# Antibody variants against a putative membrane protein insertion efficiency factor

The target is the putative membrane protein insertion efficiency factor of Phenylobacterium zucineum.

Target sequence: MNLYESCVRGALRAYKLTLSPLIGRQCRFFPTCSEYAAEALIGHGPVRGSWLTVRRLCRCHPWGPSGWDPPPPPRRKGAKWTCET

Starting Fv, with heavy (HC) and light (LC) chains each numbered sequentially: VH: QVQLVESGGGVVRPGRSLRLSCAASGFTFYYYPMNWVRQAPGKGLEWVAYISPYVGTKYYRDSVKGRFTISRDDSKNTLYLQMNSLRTEDTAVYYCAREDGIYLDDDYYVYAMAVWGLGTTVTVSS VL: DIVMTQSPLSLSVTPGEPASISCRSSQSLVHYNGYNVLDWYLQKPGHSPQLLIYLASYRDSGVPDRFSGSGSGTEYTLKISRVEAEDVGVYYCMQLFEPPYTFGQGTKLEIK

Structure prediction before any mutation:
């Protein structure tokens, strides 16, 4: 078990149990910004994961887009490339 | 060989519970979002639930929310669906499906349900 | 919830002739990066569904090039240039634009 991954999961859980009910639902995207951040940090590591999270937060504002916006798959695992039809 | 095999289906009376399992083989289960999709006899496909990799973020269709629980055990490469308070309208074949991440270029990607299981039948009748 | 409506619900086609299936969504499926988040699935008789087309127009690996997808916004079309006996089954469109993910009603393709 990776300590980094456990810490990220623990931080998300602590946020969900304490601050998330108080703040309420503010994000126009699925998953929420906190869920996105945790998934990105675990899937891509602290450097790229943080970059992806910052970019997500820039999109998450009242006049911005909405919908399904998960972090990308890790490039070496669970990903493939395609050509147009 | 990439494969998903569902089990745990059966015949039960309304109000009872069943737990479905989906055993994954041939790939590293941890990296993939997973879904349950069902199909009532003679009817179309209906999405049931989603679970994300790593943190286990979950989404459900409204008709099963509060009754069904999707979960995963990454150490056993297994997806679960705990179905409580079953109703006759829950009668269906249940499929698990793996979402594959597909890169179109360096900066854009999509997920699609590219790998499907064989299905397990759940019948809820009085 | 996004409602997906398919037309026709049933289609009989002579082998070798083209077929066309339409799918309409109750709201736009255009992602903020410009792509249409609409998939097509085929369920052959007695089998699990299989992915044919993702993002409205991209074929999954191993899918014959006689299958093509097009459309944008709220209207999408799957075309089969020359229907073969192995193409028999039920075709579904599905949106992955936002949860809850939703399917069309299905279009049953039969050979005359």
């Amino acid at each position: 078990m990776n300590l980094y991954e456990s810490c990220v999961r623990g931080a998300l859980r602590a946020y969900k149990l304490t601050l998330s009910p108080l703040i309420g639902r503010q994000c126009r995207f699925f998953p929420t910004c906190s869920e996105y951040a945790a998934e990105a940090l675990i899937g891509h590591g602290p450097v790229r994961g943080s970059w992806l999270t910052v970019r997500r937060l820039c999109r998450c504002h009242p006049w911005g887009p909405s919908g399904w916006d998960p972090p990308p798959p890790p490039r070496r695992k669970g990903a493939k490339w395609t050509c147009e039809t | 060989q990439v494969q998903l095999v569902e089990s745990g289906g059966g015949v039960v009376r309304p109000g009872r519970s069943l737990r479905l399992s989906c055993a994954a083989s041939g790939f590293t289960f941890y990296y993939y979002p997973m879904n349950w999709v069902r199909q009532a006899p003679g009817k179309g496909l209906e999405w049931v639930a989603y679970i994300s990799p790593y943190v286990g973020t979950k989404y459900y269709r409204d008709s099963v929310k509060g009754r069904f629980t999707i979960s995963r055990d990454d150490s056993k490469n297994t997806l679960y669906l705990q179905m409580n308070s079953l109703r006759t309208e829950d009668t269906a074949v249940y499929y698990c499906a793996r979402e594959d991440g597909i890169y179109l270029d360096d900066d854009y990607y999509v997920y699609a349900m590219a790998v499907w299981g064989l299905g397990t039948t759940v019948t809820v009748s009085s | 919830d996004i409602v997906m409506t398919q037309s026709p619900l049933s289609l009989s086609v002579t082998p070798g002739e083209p077929a066309s299936i339409s799918c309409r969504s109750s709201q736009s499926l255009v992602h903020y990066n410009g792509y249409n988040v609409l998939d097509w699935y085929l369920q052959k008789p007695g089998h699990s569904p299989q992915l044919l087309i993702y993002l409205a127009s991209y074929r999954d690996s191993g899918v014959p090039d006689r299958f093509s997808g097009s459309g944008s916004g709220t209207e999408y079309t799957l075309k089969i240039s020359r229907v073969e006996a192995e193409d028999v089954g039920v075709y579904y469109c599905m949106q992955l634009f936002e949860p809850p993910y939703t399917f069309g009603q299905g279009t049953k393709l039969e050979i005359k």

Every structure and binding outcome here comes from prediction, and none has been measured.

## Heavy-chain loops and the target's proline stretch

What do HC Y30K, D105W and Y109L do alongside LC R59S? HC Tyr30 hydrogen-bonds to target Glu5 and Arg9, and HC Tyr109 lines target Pro70–Pro73. The other two residues only graze the target.

Result: The predicted effect is strongly negative, and the starting design remains the parent. No reliable pose emerges, so contacts cannot explain the loss.

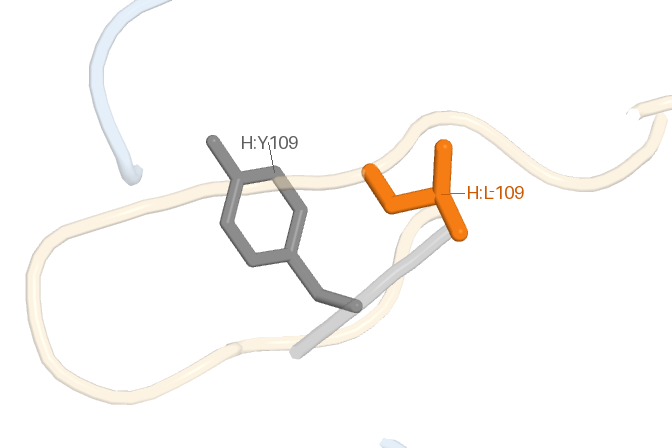
HC Y109L, with the old binder overlaid on the new pose and no target residue near enough to draw; close-ups show old side chains gray, new ones orange and target residues blue. Each close-up shows one of several predicted models, with close polar atoms joined by dashes; the text follows the consensus of the predictions, so the two can differ.

What about HC V55I with Y109H? HC Val55, in CDR-H2, rests against Leu12, Ala38 and Glu39 on the target's helices.

Result: Predicted binding is essentially unchanged, and the parent stays. HC Ile55 trades target Glu39 for Glu35. HC His109 keeps the hydrogen bond to the target's Pro70 backbone, suggesting that a smaller polar ring can serve here.

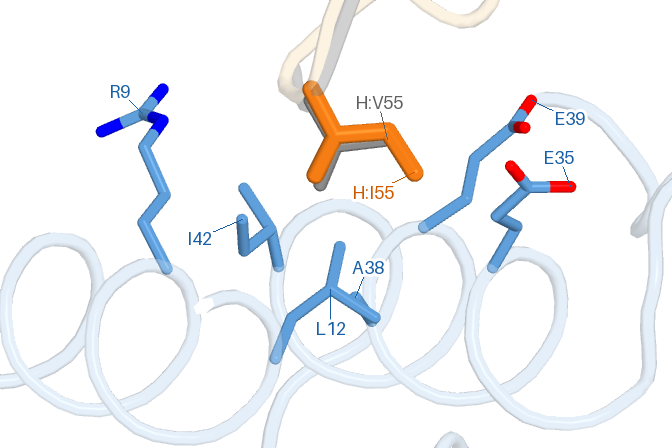
HC V55I among target Leu12, Glu35, Ala38 and Glu39.

How do HC Y31H and Y103I fare? HC Tyr31 touches target Lys77, while HC Tyr103, in CDR-H3, nestles among target Pro72, Pro73, Arg75, Ala79 and Trp81.

Result: Predicted binding is slightly reduced, so neither is kept. HC His31 hydrogen-bonds to target Arg76, but HC Ile103 retains only Pro73 and Trp81. Losing tyrosine's broad ring and its hydrogen bond to the target's Pro73 backbone may be the cost.

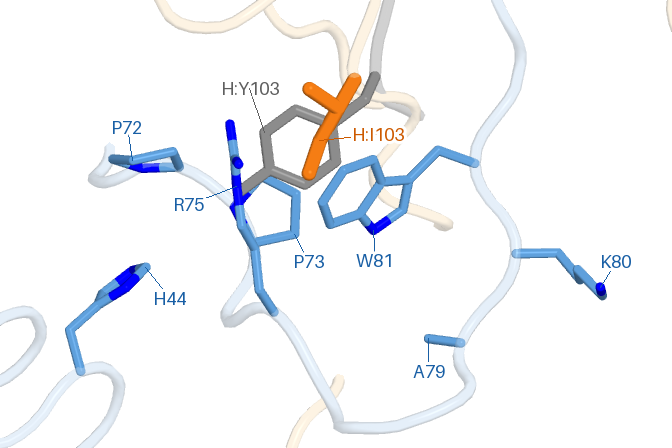
HC Y103I beside target Pro72, Pro73, Arg75 and Trp81.

What follows from HC Y30S, I102P and Y111S with LC L96K? Besides the hydrogen-bonding HC Tyr30, these replace HC Ile102 against target Lys80, HC Tyr111 along the target's prolines, and LC Leu96 at the edge of target Trp68.

Result: The set is predicted to be severely damaging and is dropped. Without a dependable pose the cause is unclear, though removing two interface tyrosines is a plausible contributor.

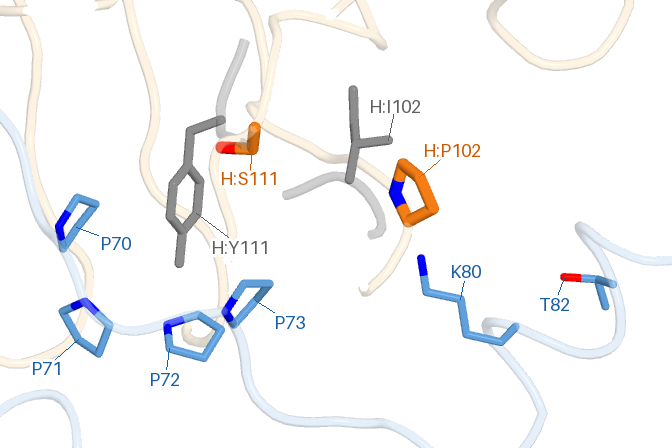
HC Y111S and I102P with target Pro70–Pro73, Lys80 and Thr82.

## Around target Trp68 and the C-terminal tail

What happens with LC R59Q and Y101W? LC Arg59 brushes target Thr85, and LC Tyr101, in CDR-L3, hydrogen-bonds to target Trp68.

Result: Predicted binding is improved, and this variant becomes the parent. LC Trp101 packs against target Trp68, while LC Gln59 has no lasting contact. The larger aromatic surface may suit this spot, although neither mutation is tested alone.

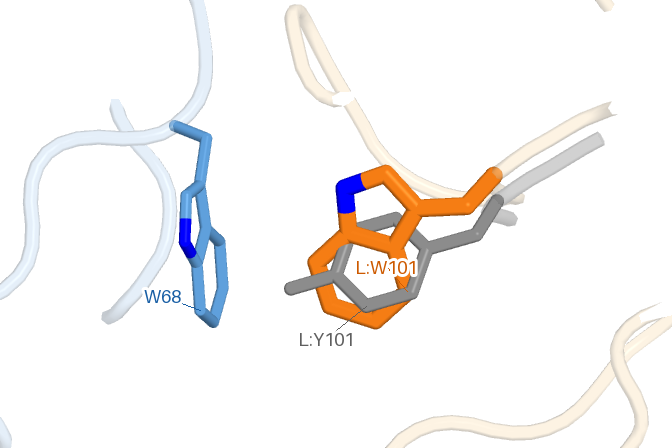
LC Y101W next to target Trp68.

How does the new parent respond to HC Y30S, I102P and M113L with LC D60Y? HC Tyr30 bonds to target Glu5 and Arg9, and HC Met113 has no regular target partner. Target Lys80 touches HC Ile102 and forms a salt bridge with LC Asp60.

Result: The predicted effect is negative, and the parent stands. The pose shifts, with HC Pro102 and LC Tyr60 both meeting target Trp81. HC Ser30 loses both hydrogen bonds, probably because it is too short to reach.

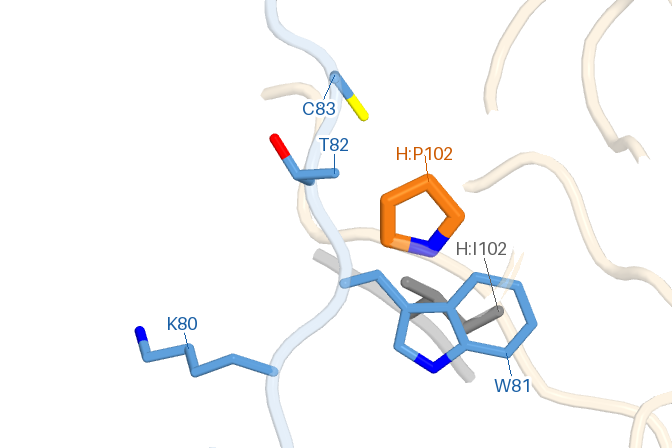
HC I102P near target Lys80, Trp81 and Cys83.

What if two tyrosines change, through HC Y59L and Y103F? HC Tyr59 spans target Phe30 and Trp68, and HC Tyr103 hydrogen-bonds to the target's Pro73 backbone.

Result: This pair is predicted to be damaging and is set aside. HC Leu59 loses target Phe30, while HC Phe103, lacking a hydroxyl, loses that hydrogen bond along with its contact to target Pro72. Either mutation could be responsible.

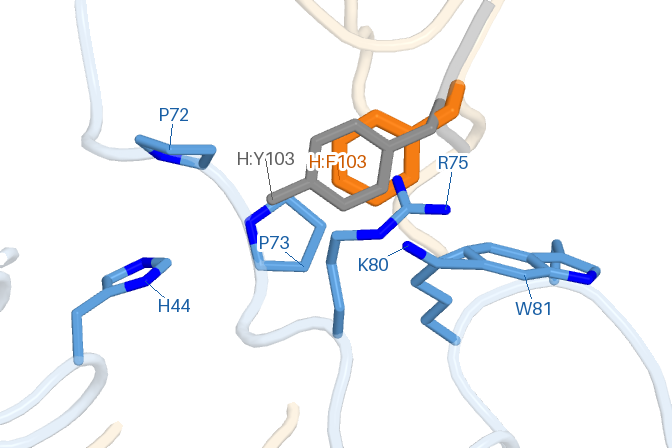
HC Y103F among target Pro72, Pro73, Arg75 and Trp81.

What comes of HC I102F, D106E and Y109H with LC W101F? The parent's residues meet target Lys80, Arg75, the proline stretch and Trp68, respectively.

Result: The combination is predicted to be tolerated, with no gain to carry forward. HC Phe102 touches target Thr82, and HC Glu106 loses the salt bridge to target Arg75. HC His109 and LC Phe101 preserve their predecessors' contacts, which may explain the even outcome.

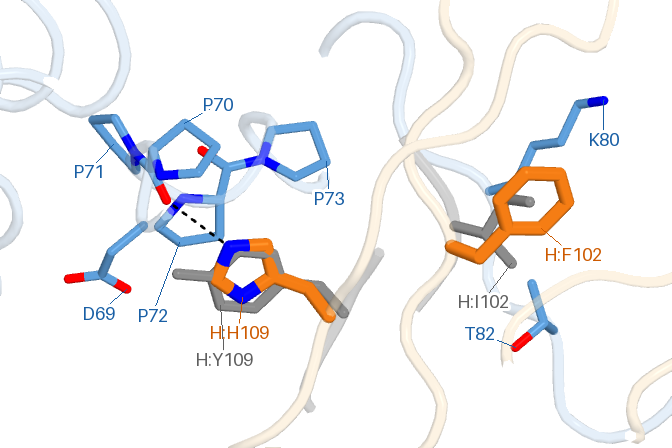
HC Y109H and I102F with target Pro70–Pro73, Lys80 and Thr82.

Where do HC I102D, D105Y and A114S with LC L96I lead? Only HC Ile102, against target Lys80, makes more than a glancing contact.

Result: The predicted effect is slightly negative, leaving the parent in place. HC Ser114 meets target Lys80. HC Asp102 hydrogen-bonds to the target's Cys83 backbone but sits near target Glu84, where repulsion may offset that gain.

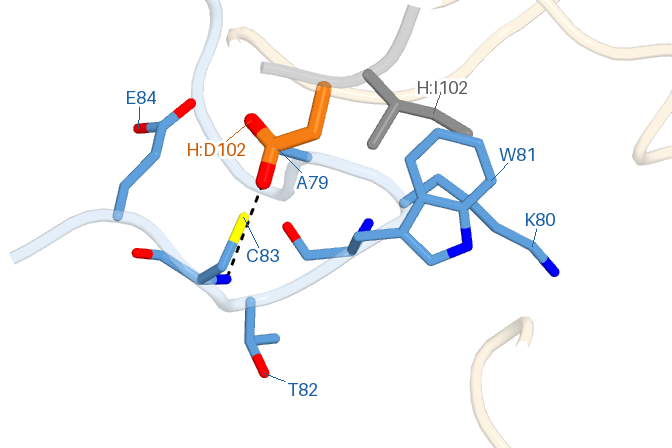
HC I102D near target Lys80, Trp81, Cys83 and Glu84.

What of HC Y59M with I102E? The first replaces the ring against target Phe30 and Trp68, the second the side chain against target Lys80.

Result: Predicted binding is about unchanged, and the parent is retained. HC Met59 keeps only target Phe30, and HC Glu102 leans on target Trp81. Apparently HC position 59 can manage without a ring, and HC position 102 can accept an acid.

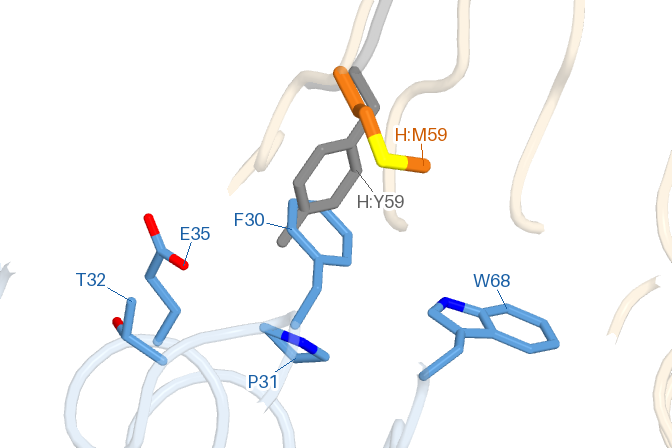
HC Y59M beside target Phe30, Glu35 and Trp68.

## CDR-L1 and the surrounding loops

What is the effect of HC D106Y with LC Y32F, Y54N and P99M? HC Asp106 forms a salt bridge with target Arg75, LC Tyr32 hydrogen-bonds to target Arg59 and Asp69, and LC Pro99 touches target Phe30 and Trp68. LC Tyr54 has no consistent contact.

Result: Predicted binding is reduced, and the variant is discarded. LC Phe32 keeps its packing but neither hydrogen bond, HC Tyr106 exchanges the salt bridge for contact with target Trp81, and LC Met99 loses target Phe30. These losses may add up.

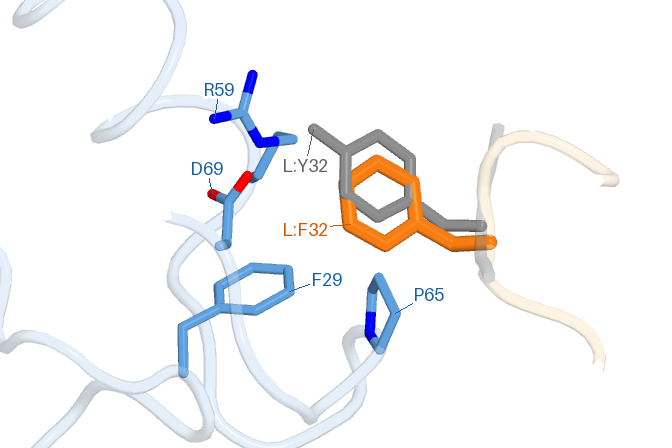
LC Y32F among target Phe29, Arg59, Pro65 and Asp69.

How do HC I102F, Y109H and A112I behave with LC H31F? HC Ile102 and Tyr109 meet target Lys80 and the prolines, while HC Ala112 lacks a stable contact. LC His31 hydrogen-bonds to the target's Trp68 backbone.

Result: This variant is predicted to be advantageous and becomes the parent. LC Phe31 spreads across target Phe29, Gly67, Trp68 and Asp69. HC His109 holds the prolines, HC Phe102 only skims target Pro73, and HC Ile112 adds no contact. The new LC packing is the likeliest reason, but no variant isolates it.

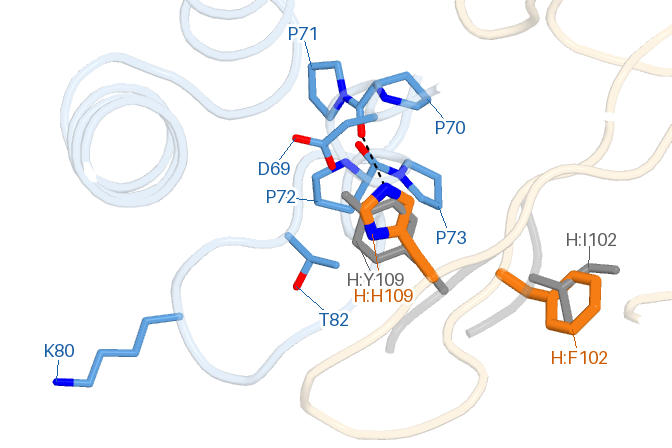
HC Y109H and I102F with target Asp69, Pro70–Pro73 and Lys80.

What do HC Y31D and V55I do together with LC V37L and D60A? HC Tyr31 now lies against target Arg76, and HC Val55 against the target's helices. Neither LC residue holds a contact.

Result: Predicted binding is slightly improved, and all four mutations pass into the parent. HC Asp31 forms a salt bridge with target Arg76, and HC Ile55 adds target Glu35 to its neighbours. Charge pairing and fuller packing may both help.

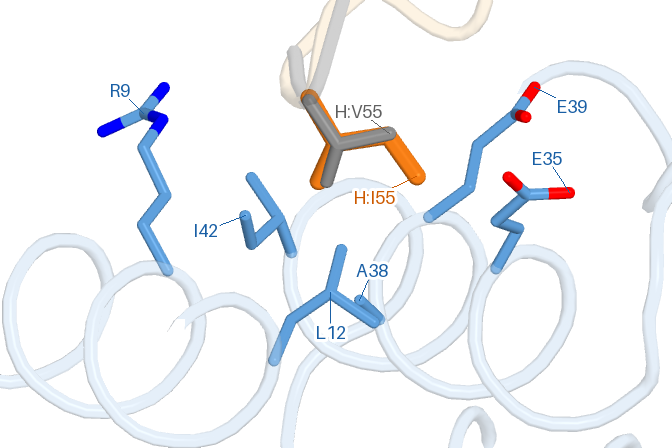
HC V55I with target Leu12, Glu35, Ala38 and Glu39.

What happens when HC D31Y, F102I and H109Y and LC F31H restore four starting residues? In the parent, these positions engage target Arg76, Trp81, the prolines and the Trp68 loop, respectively.

Result: The predicted effect is negative, so the parent stays. HC Tyr31 loses the salt bridge and LC His31 scarcely reaches the target, whereas HC Tyr109 keeps the proline contacts. This points to position 31 on each chain, without separating the mutations.

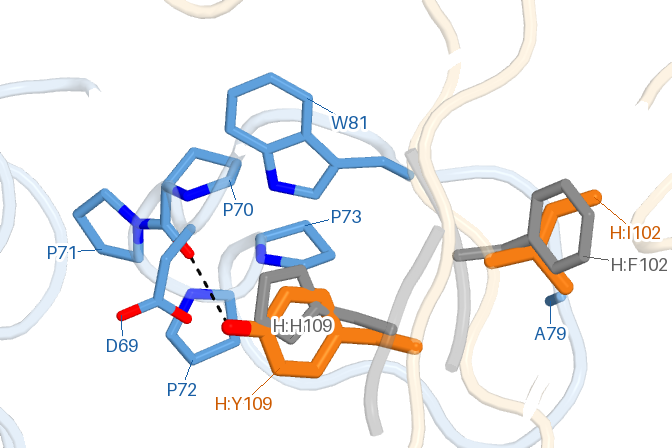
HC H109Y and F102I with target Pro70–Pro73, Ala79 and Trp81.

## What this target wants from a binder

The best design carries HC Y31D, V55I, I102F, Y109H and A112I, plus LC H31F, V37L, R59Q, D60A and Y101W. Its predicted binding is greatly improved over the start, with moderate confidence in the modelled interface.

Its sequence: VH: QVQLVESGGGVVRPGRSLRLSCAASGFTFYDYPMNWVRQAPGKGLEWVAYISPYIGTKYYRDSVKGRFTISRDDSKNTLYLQMNSLRTEDTAVYYCAREDGFYLDDDYHVYIMAVWGLGTTVTVSS VL: DIVMTQSPLSLSVTPGEPASISCRSSQSLVFYNGYNLLDWYLQKPGHSPQLLIYLASYQASGVPDRFSGSGSGTEYTLKISRVEAEDVGVYYCMQLFEPPWTFGQGTKLEIK

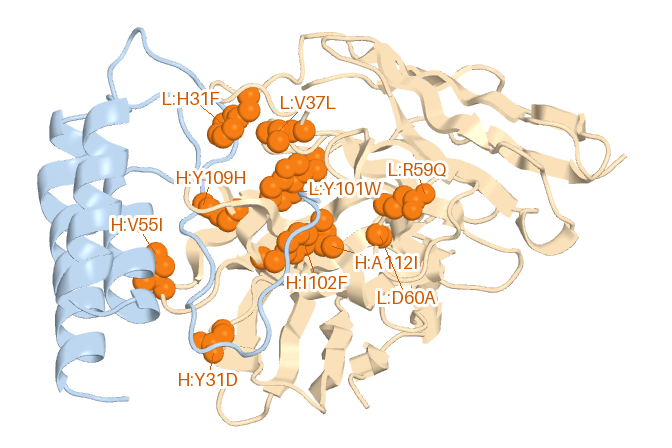
The whole complex, with the target pale blue, the binder pale orange and side chains that differ from the start as orange spheres.

The predictions favor rings against two target surfaces. Around target Phe29, Phe30 and Trp68, they favor phenylalanine at LC 31, tyrosine at LC 32, and tryptophan or phenylalanine at LC 101. Along target Pro70–Pro73, they favor rings that can also hydrogen-bond to the backbone: tyrosine at HC 103 and 111, and histidine or tyrosine at HC 109.

On the target's helices, the preferred designs keep the long polar reach of HC Tyr30 and a branched hydrophobic residue at HC 55. An acid at HC 31 appears to suit target Arg76. HC 102 is more permissive, and its partners in the target's tail vary.

The predictions argue against shrinking the interface tyrosines to serine or leucine, removing the hydroxyls of HC Tyr103 or LC Tyr32, and placing proline at HC 102. Each preference is inferred from mutations made in combination.